Changing a minibinder against a BlaI/MecI/CopY family regulator

The target is a BlaI/MecI/CopY family transcriptional regulator from Neglectibacter timonensis, possibly a single domain of it.

Target sequence: MIEKRSVPPCSLFLLYGVRMIPLGLGNGGCAAGICRKHGCTKQALRPEGVISSVKRPYFKLTKSEMEIMDLLWKEKRPLCRSEIIALSPDRSWKAGSIHILLNSMLEKGAVQVAGFVQSTKNYARTFLPELTLEEYAVMQIQGTRGLDGCRLVGLTAALIGEIDDRETLERLEQAIQEKKQQLS

Starting binder, 68 residues: QIDFAKIMKRQLKEEDYDSAVDLIMLMYYVNASIEVVDKVIELVKKVKNEKARKELLKLLRIAKKLNQ

Predicted structure:
Amino acid sequence: MIEKRSVPPCSLFLLYGVRMIPLGLGNGGCAAGICRKHGCTKQALRPEGVISSVKRPYFKLTKSEMEIMDLLWKEKRPLCRSEIIALSPDRSWKAGSIHILLNSMLEKGAVQVAGFVQSTKNYARTFLPELTLEEYAVMQIQGTRGLDGCRLVGLTAALIGEIDDRETLERLEQAIQEKKQQLS
Amino acid sequence: QIDFAKIMKRQLKEEDYDSAVDLIMLMYYVNASIEVVDKVIELVKKVKNEKARKELLKLLRIAKKLNQ
Repeated sequence: MIEKRSVPPCSLFLLYGVRMIPLGLGNGGCAAGICRKHGCTKQALRPEGVISSVKRPYFKLTKSEMEIMDLLWKEKRPLCRSEIIALSPDRSWKAGSIHILLNSMLEKGAVQVAGFVQSTKNYARTFLPELTLEEYAVMQIQGTRGLDGCRLVGLTAALIGEIDDRETLERLEQAIQEKKQQLS
Repeated sequence: QIDFAKIMKRQLKEEDYDSAVDLIMLMYYVNASIEVVDKVIELVKKVKNEKARKELLKLLRIAKKLNQ
């Protein structure tokens, strides 16, 4: 008899960012397939400027981890270990540390496995960010304690003061209205 | 038609354990059959490096359980 108590799906697999793909049930893409060489889809990327309301445990990226995140945010496509190394010629970290760095970032929840690519000898995981640069920035500002409403208003007003075009202000107004509607 | 056992055998001979982890993750990702997972488990059991053997077996046993 199988135990009735729910055991979370393998936490080690969650830390490595791999989920089981339903057979024959892929909806809208190659998420169930193996990406050849290049041509991986962008299906795991969120639209720019969209901030998720999903709560995440606080984490802080080290200098090396931030370098990798900056690359992933810039490239906007899944990258494997060898691509991350090749695209980071001025890196401050040793190439041999890449697996430790990526595992730490997976454990923190900074990145996810987006799929796999085939080389001539091996298959390698590819990675995408779990959060945008904007979401990470907000996380750092809020910290573990969060900000009260007065400080949030003050910070937001200061950021708005840096904006010098009407179109950006109109986008912000729409985002505020959408958020207010969610809270109804 | 990925021959997981052949690839794993080569990776273990080369002591390329980082690629071996990626291969196990791929086996889980594509829902490799229990027969394939068991074959790979038997290969990994023979690894002399205790730290690598324990980590790889842990991942394989979890993959086997989740694919059930």

The target site has a hydrophobic part, including Phe13, Tyr16, Phe116 and Tyr123, and a polar, largely basic part, including Arg81, His99, Lys121, Asn122 and Arg125. The binder meets it mainly through helix 2, flanked by helices 1 and 4. All structures and outcomes here are computed, not measured.

Each candidate makes changes to the incumbent, the best binder so far. They carry forward only if the candidate takes its place.

1. Q: Binder Ser19 hydrogen-bonds to target Asn122, and binder Asp22 forms salt bridges with target Arg81 and Arg125. What follows from Ser19 to Asp with Asp22 to Leu? A: Predicted binding is greatly reduced, and the binder cannot be placed reliably. Leucine cannot pair with the arginines, a likely cause, though the change at 19 may contribute.

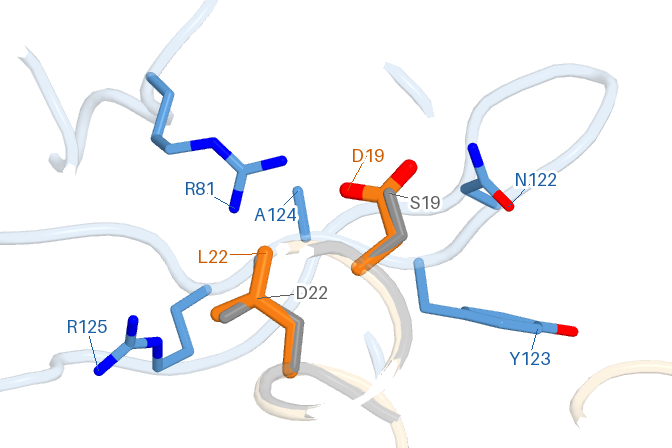
Asp22 to Leu and Ser19 to Asp, overlaid on the earlier pose near target Arg81, Asn122 and Arg125, with old side chains gray, new ones orange and target residues blue. These views use one predicted model apiece and draw its polar contacts as dashes; the discussion ignores those that don't recur across predictions.

2. Q: Binder Tyr29 rests against target Val18, Ile21 and Phe116, and binder Ile62 against target Leu12 and Phe13. How do Tyr29 to Phe and Ile62 to Tyr fare? A: The modelled interface deteriorates sharply, leaving no dependable pose. Extra bulk at 62 or the missing hydroxyl at 29 could be responsible.

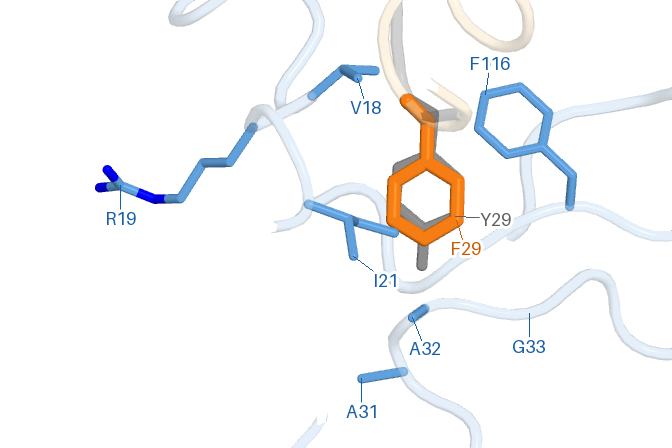
Tyr29 to Phe, overlaid on the earlier pose near target Val18, Ile21 and Phe116.

3. Q: Binder Gln11 and Glu55 hydrogen-bond to target Asn122 and Tyr16, respectively. What do Gln11 to Asn and Glu55 to His do? A: Predicted binding is improved, and this candidate becomes the incumbent. The binder shifts, but both hydrogen bonds keep their partners, so the contacts do not explain the gain.

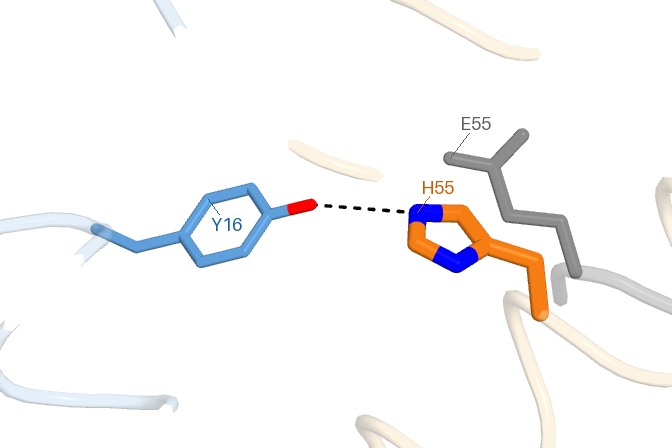
Glu55 to His beside target Tyr16.

4. Q: Binder Tyr28 lies against target Phe13 and Val18. What is the effect of Tyr28 to His? A: Predicted binding is essentially unchanged, so the incumbent stays. The binder moves, its His28 finds no lasting partner, and its Ile62 leaves target Phe13. These contacts seem dispensable here.

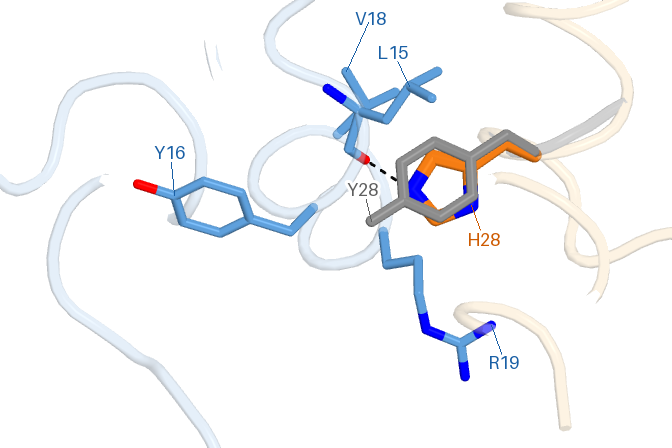
Tyr28 to His near target Tyr16 and Val18, with the old binder overlaid on the new pose.

5. Q: Binder Arg10 hydrogen-bonds to the target's Lys121 backbone and Asn122, while binder Val30 has no consistent contact. What comes of Arg10 to Leu with Val30 to Tyr? A: Predicted binding is greatly reduced, with no trustworthy placement. Leucine cannot make arginine's hydrogen bonds, which may explain it, but tyrosine could also be too bulky at 30.

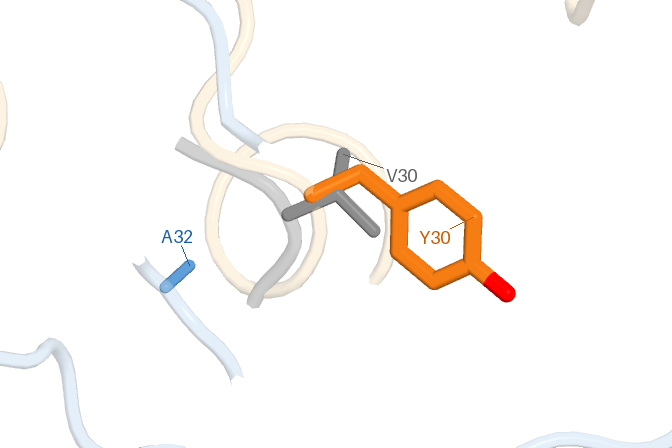
Val30 to Tyr, overlaid on the earlier pose near target Ala32.

6. Q: Binder Val21 sits against target Tyr16. How does Val21 to Glu fare? A: The modelled interface improves, giving a new incumbent. In a shifted pose, Glu21 lies against target His99 and hydrogen-bonds to it and to target Asn103, while binder Ser19 settles against target Asn122. This lone change probably helps by reaching polar partners that valine cannot bond with.

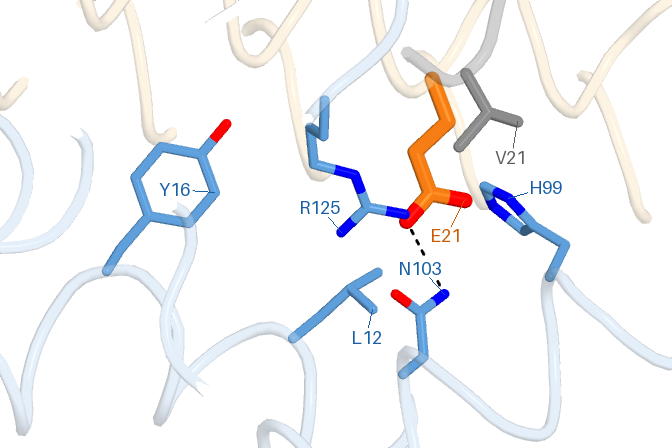
Val21 to Glu among target Tyr16, His99 and Asn103.

7. Q: Binder Glu21 holds those bonds, binder Met25 touches target Tyr16, Phe116 and Arg125, and binder Tyr28 now grazes target Met20. What about Glu21 to Arg, Met25 to Val and Tyr28 to Trp? A: The modelled interface deteriorates severely. Arg21 keeps target His99 but loses Asn103, and Val25 reaches only target Phe116. These losses appear to outweigh Trp28's contacts with target Arg5, Pro8, Phe13 and Val18, plus a salt bridge from binder Glu14 to target Lys121.

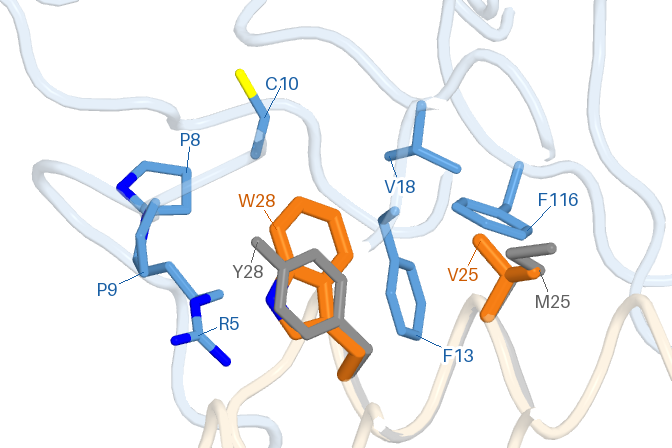
Tyr28 to Trp and Met25 to Val near target Arg5, Phe13 and Phe116, with the old binder overlaid on the new pose.

8. Q: Binder Glu21 bonds to target His99 and Asn103, binder Lys58 has no regular partner, and binder Ile62 brushes target Tyr16. What happens with Glu21 to Leu, Lys58 to Leu and Ile62 to Leu? A: Predicted binding is greatly reduced. The binder shifts, Leu21 meets target Tyr16 as valine did, and Leu62 contacts target Leu12, which Leu58 only skims. Losing the glutamate's hydrogen bonds is the likeliest cause.

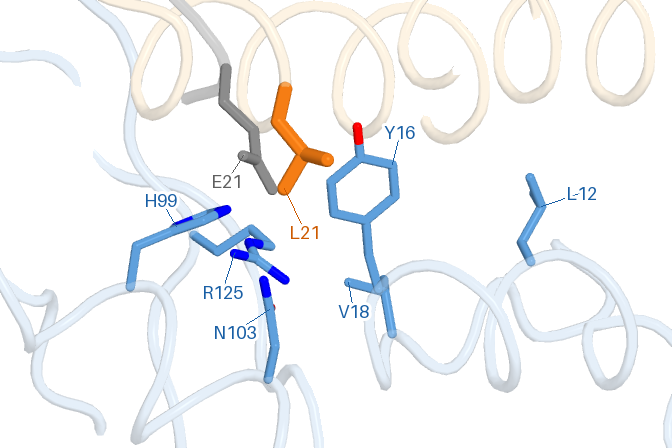
Glu21 to Leu among target Tyr16, His99 and Asn103.

9. Q: Binder Arg10 bonds to target Lys121 and Asn122, binder Asp22 pairs with target Arg81 and Arg125, and binder Ile24 lacks a stable contact. How do Arg10 to Asp, Asp22 to Glu and Ile24 to Leu compare? A: Predicted binding is reduced. The pose moves, Asp10 disengages, and Leu24 just reaches target Leu15. Glu22 keeps target Arg125 but trades Arg81 for His99, which loses its hydrogen bond to binder Glu21. Length may matter as well as charge at 22, though the loss at 10 could also account for this.

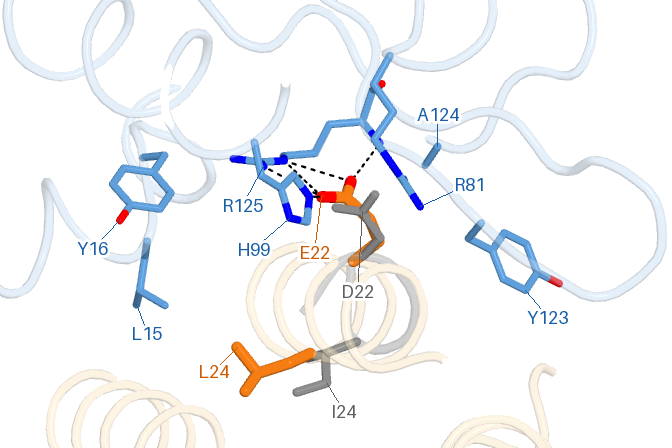
Asp22 to Glu and Ile24 to Leu near target Leu15, Arg81, His99 and Arg125.

10. Q: Besides its salt bridges, binder Asp22 bonds to the backbone of target Arg125. Binder Leu59 touches target Leu12 and Tyr16. What results from Asp22 to Pro with Leu59 to Ile? A: The modelled interface deteriorates drastically, and no credible pose emerges. Proline removes the charge and probably distorts helix 2, though the change at 59 cannot be excluded.

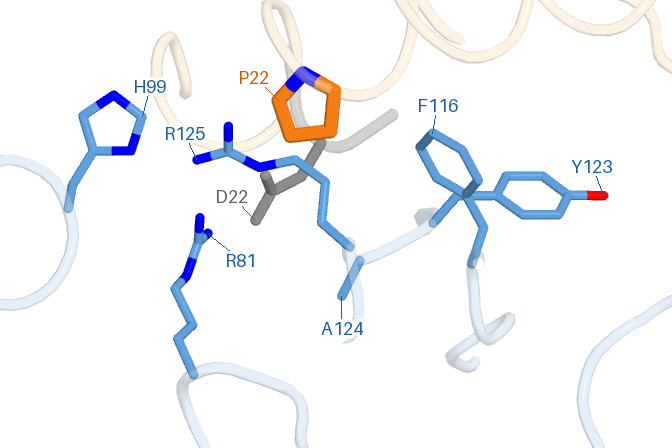
Asp22 to Pro near target Arg81 and Arg125.

11. Q: Binder Met25 contacts target Tyr16, Phe116 and Arg125, while binder Val30 and Asn31 have no lasting partners. What do Met25 to Tyr, Val30 to Met and Asn31 to Ser bring? A: Predicted binding is improved, and all three changes enter the incumbent. Tyr25 lies against target Val113, Phe116 and Arg125, hydrogen-bonding to the last. Met30 reaches target Ile2, and Ser31 stays free. The added packing and hydrogen bond plausibly help, but no single change can take the credit.

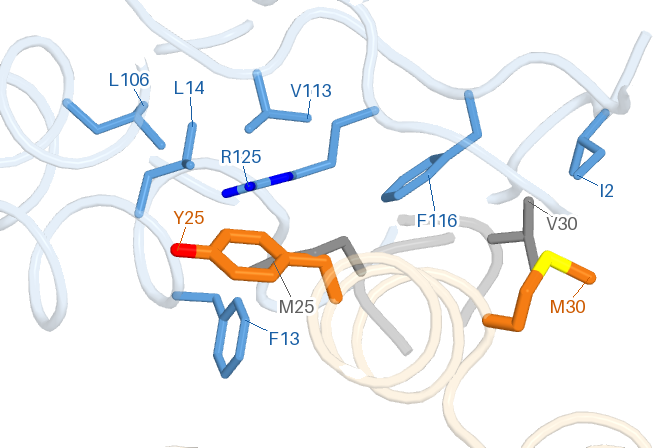
Met25 to Tyr and Val30 to Met near target Ile2, Val113, Phe116 and Arg125.

12. Q: Binder Asp22 still bridges target Arg81 and Arg125, and binder Leu23 grazes target Tyr123. How do Asp22 to Asn and Leu23 to His fare? A: The modelled interface deteriorates. Asn22 hydrogen-bonds to target Arg125 but forms neither salt bridge, and His23 has no consistent contact. As the pose shifts, binder Ile7 leaves target Tyr123, and binder Tyr25 exchanges target Val113 for Tyr16. The missing negative charge is a likely cause.

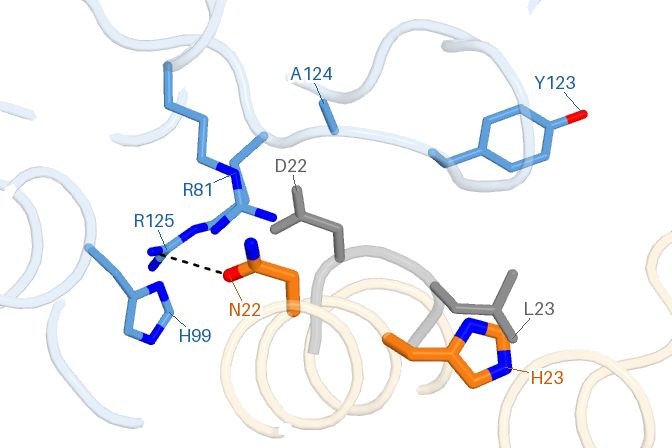
Asp22 to Asn and Leu23 to His near target Arg81, Tyr123 and Arg125.

13. Q: Binder Asp18 touches target His99, binder Tyr28 now meets target Pro8 and Phe13, and binder Lys39 has no regular partner. What follows from Asp18 to Glu, Tyr28 to His and Lys39 to Glu? A: Predicted binding is about the same, and the incumbent remains. In a shifted pose, Glu18 adds a salt bridge to target Arg81, His28 moves to target Lys42, Gln43 and Leu45, and Glu39 stays free. The new contacts may merely replace those lost.

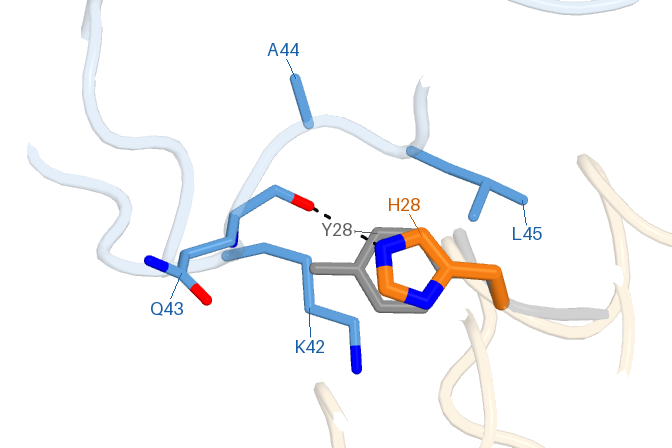
Tyr28 to His near target Lys42, Gln43 and Leu45, with the old binder overlaid on the new pose.

14. Q: Binder Asp18 rests on target His99, and binder Ser31 sits in a loop without a stable contact. What about Asp18 to Asn with Ser31 to Gly? A: The incumbent stays, as predicted binding is effectively unchanged. Asn18 keeps the same contact and Gly31 adds none, suggesting that charge at 18 matters little.

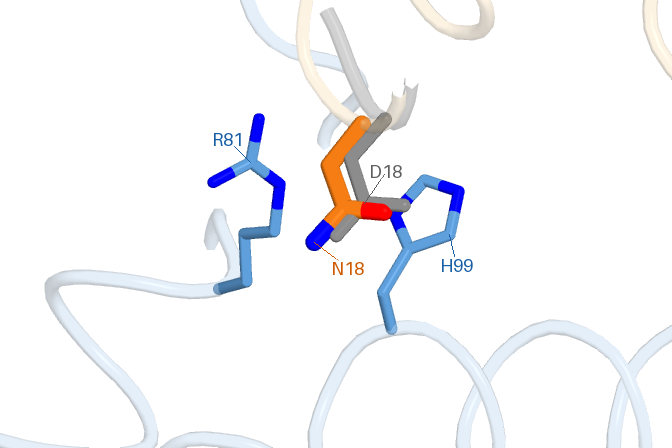
Asp18 to Asn near target Arg81 and His99.

15. Q: Binder Arg10 bonds to target Lys121 and Asn122, binder Asn11 also bonds to target Asn122, and binder Tyr28 touches target Pro8 and Phe13. What comes of Arg10 to Met, Asn11 to Tyr and Tyr28 to Leu? A: Predicted binding is reduced. Met10 disengages and Leu28 keeps only target Phe13, although Tyr11 retains target Asn122 and adds bonds to the backbone of target Lys121 and Tyr123. Losing binder Arg10 is a plausible cause, as in candidates 5 and 9.

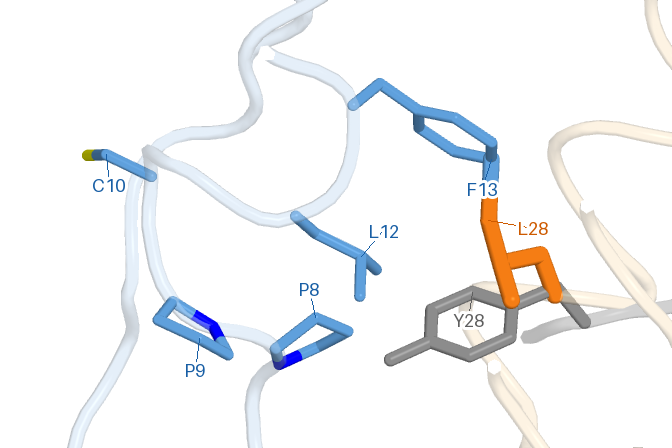
Tyr28 to Leu near target Pro8 and Phe13.

The best design is candidate 11, whose predicted binding is greatly improved over the start and whose interface is confidently modelled. It carries Gln11 to Asn, Val21 to Glu, Met25 to Tyr, Val30 to Met, Asn31 to Ser and Glu55 to His.

Final binder: QIDFAKIMKRNLKEEDYDSAEDLIYLMYYMSASIEVVDKVIELVKKVKNEKARKHLLKLLRIAKKLNQ

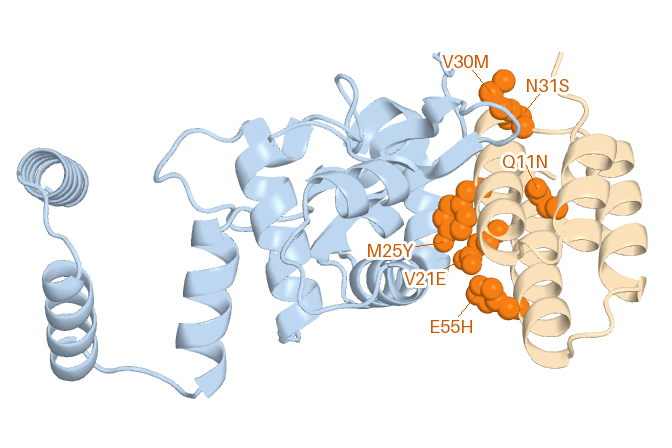
The final complex, with the target pale blue, the binder pale orange and side chains that differ from the start as orange spheres.

The predictions favor two acidic side chains on binder helix 2: glutamate at 21 for target His99 and Asn103, and aspartate at 22 for target Arg81 and Arg125. Beside them, they favor large packing residues: tyrosine at 25 against target Val113, Phe116 and Arg125, and methionine at 30 against target Ile2, with binder Leu26 and Tyr29 also covering target Phe116. On helix 1, they favor hydrogen-bonding side chains, Arg10 and Asn11, facing the target loop at Lys121 and Asn122. Of these preferences, only Glu21 rests on an isolated change.

Binder positions 18, 28 and 31 appear more tolerant. The predictions argue against neutralizing or lengthening binder Asp22, putting proline there, replacing binder Arg10, making position 21 hydrophobic or positive, or shrinking position 25.